The target was a DUF4087 domain-containing protein from Aquabacterium sp.

Target sequence: MCSARFKANFPLWLAVTTTLLVTAASPAFADGTPSSDHLRTRCGWFDNPSPGNATLTDRDAEWTVAQQGTSSTKGQWPTFKRPQWVRTGSGTAGYGCACLKVRQDAQSLTITHIIEARTNALSACRRDKALMTLEPFNSLKNHTP

Starting binder sequence: MLVLFETKDYIIYVIVTKEGNVIVQFIKKGDENEEVVLDLFISPDSLEIVSSFITDPEEIKKLIDLALKLAKEVLENKEKYKGKLEIIKVD

The two are predicted to dock like this:
């Protein structure tokens, strides 16, 4: 429920000289987060084989999106159309091809927030040389050099 | 385990899950979008058509018969297909 956008654009006339000693309540609002260069778009196989467990495997790594009992990514999770989804079990178990704009922790290979999700046809990953062998259940997926 | 087969008209994905179920997906060759036109979920005691864009019942039956044959072949010969990336021609 993060759709609340507000803008306080009141560039209204501030010709008032104020001599008040304003100790900047320091902390505040420092988006002390690292710069936006830590935002990445990652494209690959989004795999949700069981409740609470999901990964995104792209050309760089297998990124944890959710792990039961430990982590769960916030934000806009991808919603796959039926032809974009490979059902692999009961319930909602399956995988598909997606591009996610994310915040991440590269040390733990974890996606911590999904800013934007785009789902793709399965062929987008199946035809990509960097991703085709990373499809879940492909025998070569775990043959990392 | 994921194995690729090819006929004159289709590319076929055969996926064996850890539970031993088999997913068989047909992609029509020459289709620009390369979308899955028939998607089957096969368990030991049932077969489910997950989705189909094929409307001809005789074509669907032919493809289901092929899917069952390929699923059986892969399940009975897992070592033969393990580690393969190449598309295996059928017929």
């Amino acid at each position: 429920m993060c759709s609340a956008r507000f803008k306080a654009n009141f560039p209204l006339w501030l010709a008032v000289t104020t001599t008040l000693l304003v100790t900047a309540a320091s902390p505040a609002f420092a988006d002390g987060t690292p710069s936006s260069d830590h935002l990445r778009t990652r494209c690959g196989w989004f795999d949700n084989p069981s409740p609470g467990n999901a990964t995104l495997t792209d050309r760089d790594a297998e990124w944890t999106v959710a792990q039961q009992g430990t982590s769960s990514t916030k934000g806009q999770w991808p919603t796959f159309k039926r032809p974009q989804w490979v059902r692999t079990g009961s319930g909602t178990a399956g995988y598909g091809c997606a591009c996610l704009k994310v915040r991440q922790d590269a040390q733990s290979l974890t996606i911590t927030h999904i800013i934007e999700a785009r789902t793709n046809a399965l062929s987008a990953c199946r035809r990509d040389k960097a991703l085709m062998t990373l499809e879940p259940f492909n025998s070569l997926k775990n043959h990392t050099p | 385990m994921l194995v690729l087969f090819e006929t004159k008209d289709y590319i076929i994905y055969v996926i064996v899950t850890k539970e031993g179920n088999v997913i068989v997906q047909f992609i029509k060759k020459g289709d620009e979008n390369e979308e899955v036109v028939l998607d089957l979920f096969i368990s030991p005691d049932s077969l489910e058509i997950v989705s189909s864009f094929i409307t001809d019942p005789e074509e669907i039956k032919k493809l289901i018969d092929l899917a069952l044959k390929l699923a059986k072949e892969v399940l009975e010969n897992k070592e033969k297909y393990k580690g393969k990336l190449e598309i295996i021609k059928v017929d």

All structures and binding effects described here were predicted by a model, and experiments might show otherwise.

The first design made the replacements L2Y and L85S. Binder L2 had packed against target E135 and F137, with a backbone hydrogen bond to F137, while binder L85 rested on target L140. The design was predicted to bind much more weakly, and the starting binder remained the template, the best design so far. No reliable pose emerged. The small, polar serine may have left L140 uncovered, or the tyrosine may have fitted poorly.

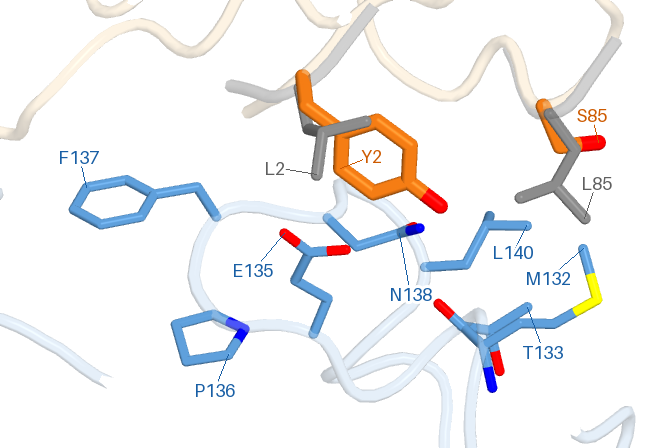
L2Y and L85S near target E135, F137 and L140, with old side chains in gray, new ones in orange and target residues in blue. Only one of the repeated predictions is pictured each time, with dashes for its possible hydrogen bonds; a bond that most other predictions lack is treated as absent in the text.

N33D was paired with L85M. The backbone of binder N33 had hydrogen-bonded to target S123, and L85 had contacted target L140. This pair was predicted to bind more tightly and became the template. D33 only grazed S123, but M85 kept the packing on L140. Elsewhere, binder Q25 settled against target V86, and binder V50 and S51 against target R82. A flexible, nonpolar methionine plausibly suited the leucine surface, though neither replacement could be credited alone.

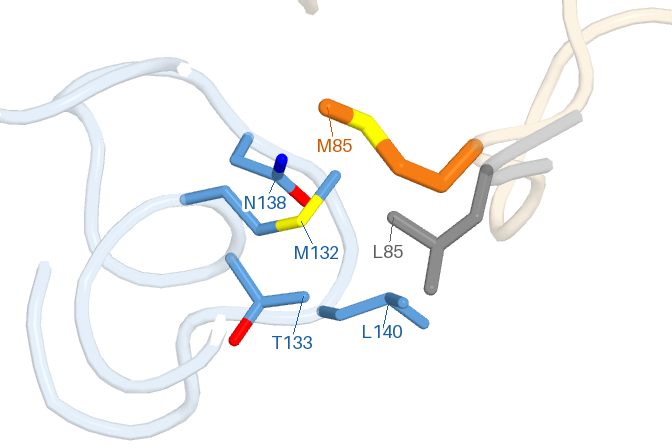
L85M beside target M132, T133, N138 and L140.

T17I and E48L replaced a threonine lying against target T88 and F137 and a glutamate that formed a salt bridge with target R87. The resulting binder was predicted to bind far more weakly than the template and had no dependable pose. Leucine cannot pair with arginine's positive charge, which offered a likely reason, although the bulkier isoleucine may also have interfered.

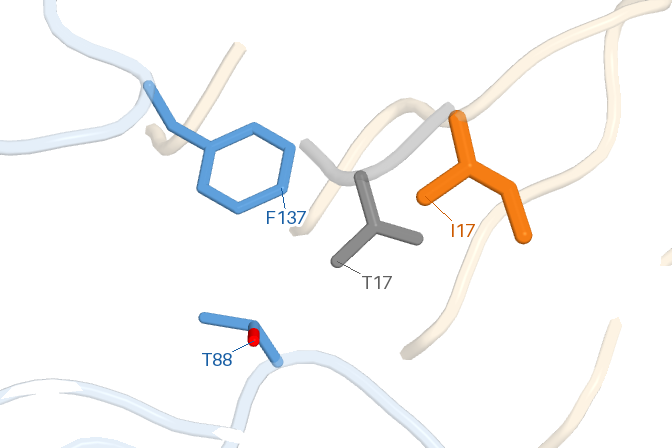
T17I beside target T88 and F137.

Another design combined F41T with M85A. Binder F41 had lain across target R87, T88 and G89, and M85 against target L140. Binding was predicted to be much weaker, so the template stood. The binder could not be placed with confidence. Both replacements shortened large nonpolar side chains and probably left too little surface to cover these patches.

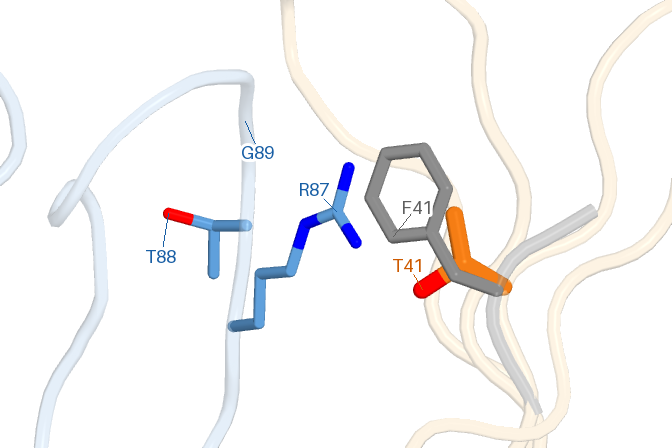
F41T with target R87, T88 and G89.

In the design carrying V16A and E48R, the old valine had scarcely reached target F137, and the glutamate had paired with target R87. It was predicted to bind more weakly and was set aside. A16 remained marginal, while R48 put a positive charge close to R87. Binder I23 gained packing on R87, but binder Q25, S51 and F53 lost theirs on target V86, R82 and P83, respectively. Exchanging attraction for repulsion was the likeliest cause.

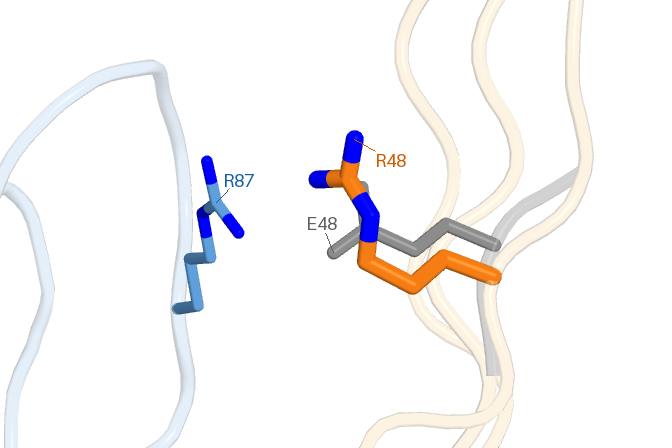
E48R next to target R87.

L2Q and V50T altered the binder leucine on target E135 and F137 and the binder valine on target R82. The model predicted much weaker binding, and neither was retained. No credible pose was found. Each replacement brought a polar group into a packing contact, where it may have given up water without finding a hydrogen-bonding partner.

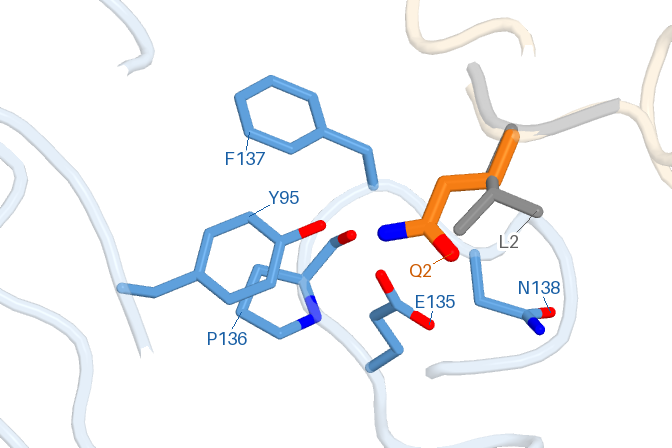
L2Q among target Y95, E135, P136, F137 and N138.

E35R and E48R reversed the charges of binder E35, which had brushed target P83 and A121, and E48, the partner of target R87. This design was predicted to bind far more weakly and was dropped. Its pose was uncertain. With target R82, R87, R126 and R127 all at the site, added positive charge was probably unwelcome. The loss exceeded that with V16A and E48R, hinting that E35R added to the cost.

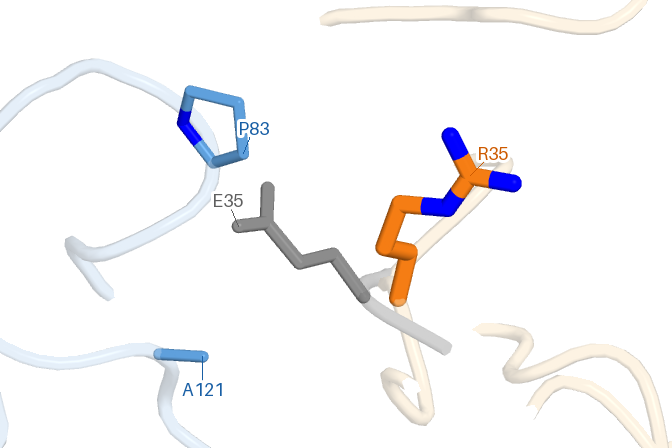
E35R near target P83 and A121.

L2F came with E32A. Binder L2 had packed on target E135 and F137, whereas E32 had only skimmed target R127. The pair was predicted to bind more weakly, leaving the template unchanged. F2 contacted E135, F137 and also N138, but leucine's backbone hydrogen bond to F137 was gone. A32 made a backbone hydrogen bond to R127, while binder Q25 and V50 lost their packing on target V86 and R82. The ring may have pushed the two backbones out of alignment.

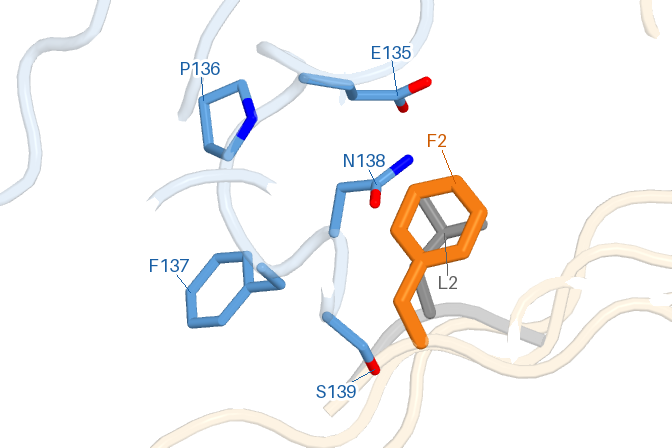
L2F alongside target E135, P136, F137, N138 and S139.

Y13F and V36Y changed a tyrosine that rested on target R126 and a valine at the fringe of target L122 and R126. Weaker binding was predicted, and the design was not kept. F13 still packed on R126. Y36 hydrogen-bonded to the backbone of target R82 and packed on P83 and L122, while binder V50 lost its hold on R82. Given those gains, the contacts did not clearly explain the result.

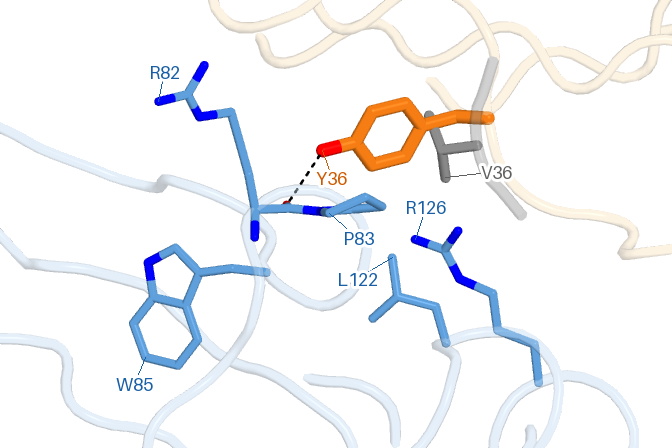
V36Y amid target R82, P83, W85, L122 and R126.

F41L and V50P replaced the binder's ring over target R87, T88 and G89 and its valine against target R82. Compared with the template, the design was predicted to bind more weakly, and it was discarded. L41 reached only R87, and P50 hardly met R82. Packing was also lost between binder L2 and target F137 and between binder S51 and R82. Leucine seemed too small to span the target loop, and proline, lacking a backbone NH, may have disturbed its strand.

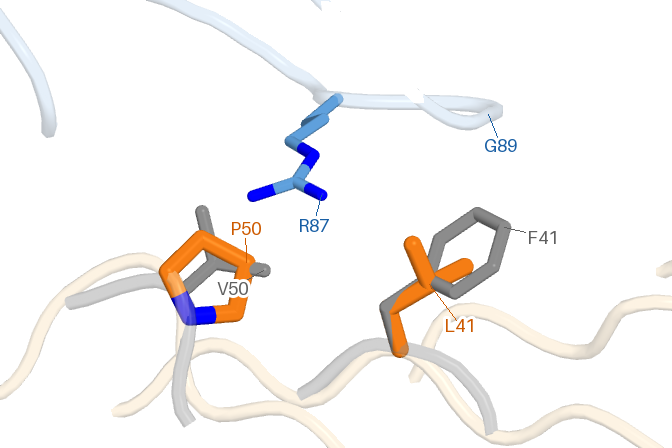
F41L and V50P, shown with target R87 and G89.

I23M was joined by E34Q. Binder I23 had packed on target T88, and in this template E34 made only faint contact with target S123. The design was predicted to bind much more weakly and went no further. M23 still met T88 and Q34 packed on target R127, but the binder's pose shifted. Losing a branched strand residue, or a negative charge near R127, might have unsettled it.

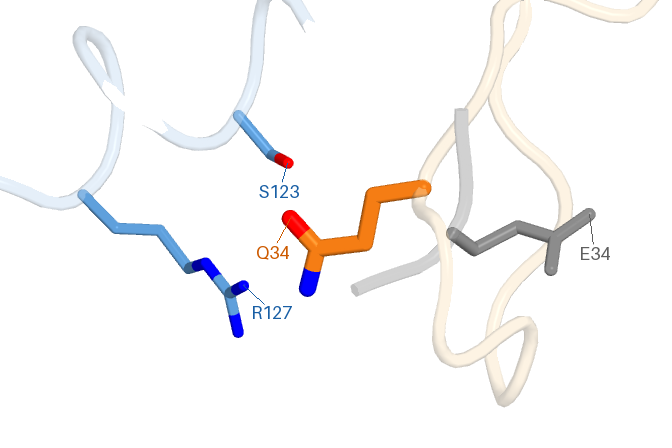
E34Q near target S123 and R127.

K18R and D39E preserved charge at binder positions that had lightly touched target F137 and W85, respectively. Together they were predicted to weaken binding, so the template was retained. Both contacts stayed tenuous, with R18 also brushing target P145 and E39 target R87, and binder Q25 lost its packing on target V86. These small differences gave no clear explanation.

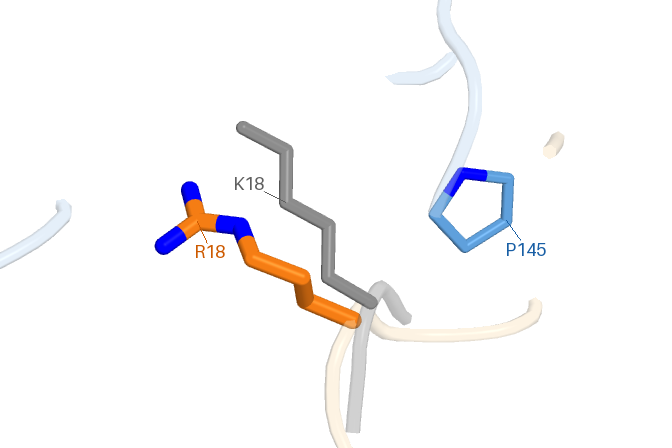
K18R near target P145.

E32D and D33E swapped neighboring acidic residues in a binder loop, where they had grazed target R127 and S123. The variant was predicted to bind far more weakly and was not adopted. No trustworthy pose was obtained. Since net charge was unchanged, the loop's shape may have mattered, but the sparse original contacts did not account for so large a loss.

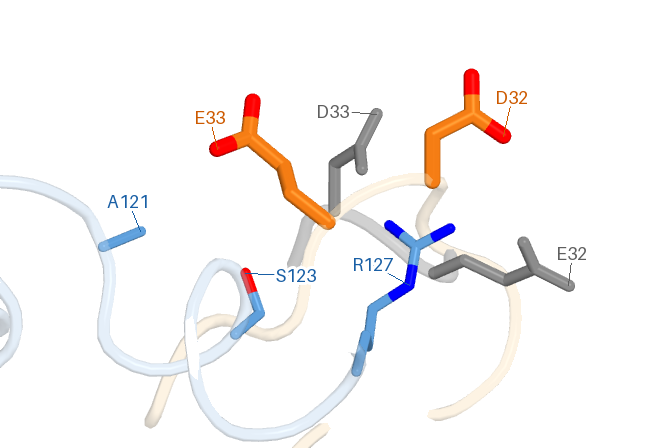
E32D and D33E near target A121, S123 and R127.

Y13Q and F41L removed the binder's aromatic rings from target R126 and from the target's R87–G89 stretch. Much weaker binding was predicted, and the template again stood. The pose could not be established. F41L had cost less when paired with V50P, which suggested that losing the ring at position 13 mattered. A flat aromatic face can lie against arginine, as both tyrosine and phenylalanine had done there.

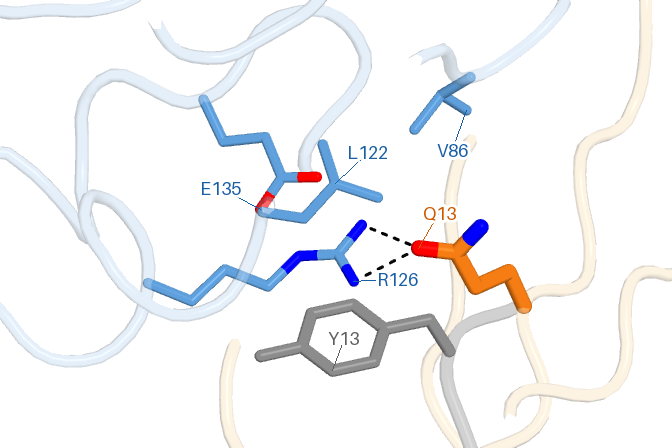
Y13Q with target V86, L122, R126 and E135.

E32P and D39N replaced acidic binder residues that had only just reached target R127 and W85. This design was predicted to bind more tightly, and it became the template. The backbone of P32 hydrogen-bonded to R127, and N39 hydrogen-bonded to the backbone of target R82 and W85. Binder I23 gained packing on target V86 and R87, while Q25 traded its V86 contact for a hydrogen bond to the W85 backbone. Unlike aspartate or glutamate, asparagine can donate hydrogen bonds to backbone carbonyls, a plausible advantage here. Proline may also have stiffened the loop, and the two effects were not separated.

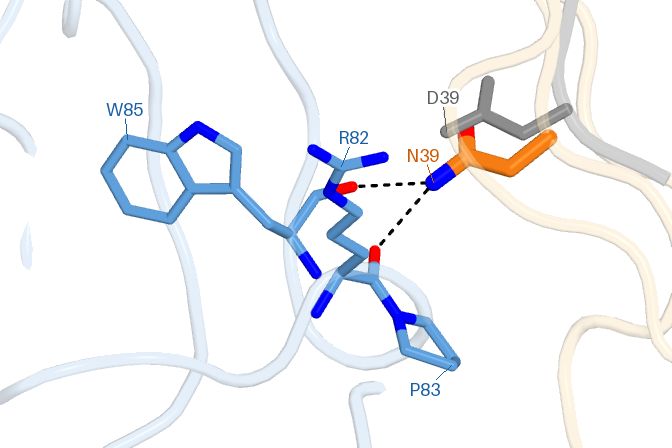
D39N beside target R82, P83 and W85.

Q25H was combined with E48L. Binder Q25 had hydrogen-bonded to target R126 and the W85 backbone, and E48 had held its salt bridge with target R87. The design was predicted to bind much more weakly, so neither replacement was carried forward. The pose shifted. H25 kept the bond to R126 and packed on target V86 but lost W85, while L48 barely reached R87. Binder L2 and I23 lost packing on target F137 and R87, and N39 lost its bond to R82. Removing the salt bridge probably helped to loosen the interface.

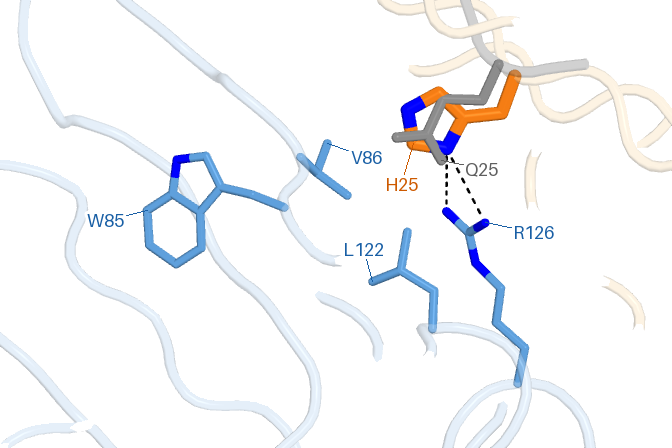
Q25H among target W85, V86, L122 and R126.

The best design overall carried E32P, D33, N39 and M85, from the replacements E32P, N33D, D39N and L85M. It was predicted to bind much more tightly than the starting binder, with a confidently modelled interface.

Final binder sequence: MLVLFETKDYIIYVIVTKEGNVIVQFIKKGDPDEEVVLNLFISPDSLEIVSSFITDPEEIKKLIDLALKLAKEVLENKEKYKGKMEIIKVD

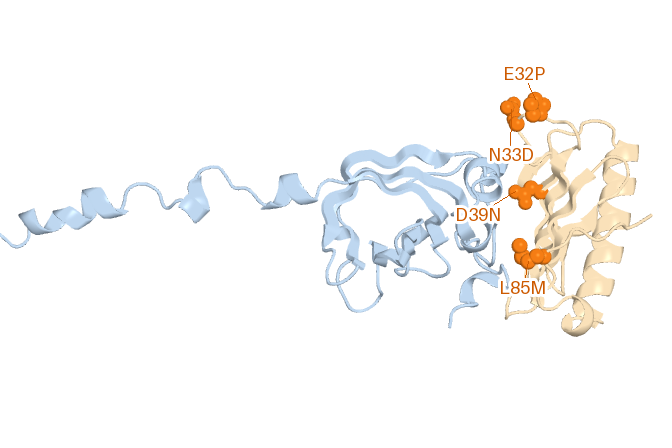
The whole final complex, with the target in pale blue, the binder in pale orange and side chains that differ from the start as orange spheres.

Because replacements always came in pairs, the preferences at single positions remained inferences. The predictions favored nonpolar cover for target F137 and L140. Binder L2 packed on F137 and hydrogen-bonded to its backbone, supported by I15 and T17, while methionine or leucine at position 85 covered L140. Along the target's V86–G89 loop, they favored the branched I23 and the broad ring of F41.

Around the target's arginines, the predictions favored a glutamate at binder position 48 for R87, an aromatic ring at 13 for R126 and a valine at 50 against R82. The loop containing P32, D33 and E34 met target S123 and R127 through backbone hydrogen bonds and a salt bridge. Neutral amides at 25 and 39 suited the target backbone at W85, with N39 also reaching R82 and Q25 reaching R126.

The predictions disfavored designs that removed or reversed the charge at 48, shrank the side chains at 13, 41 or 85, or put aromatic or polar residues at 2. Neither extra contacts nor conserved charge was enough to ensure tighter predicted binding.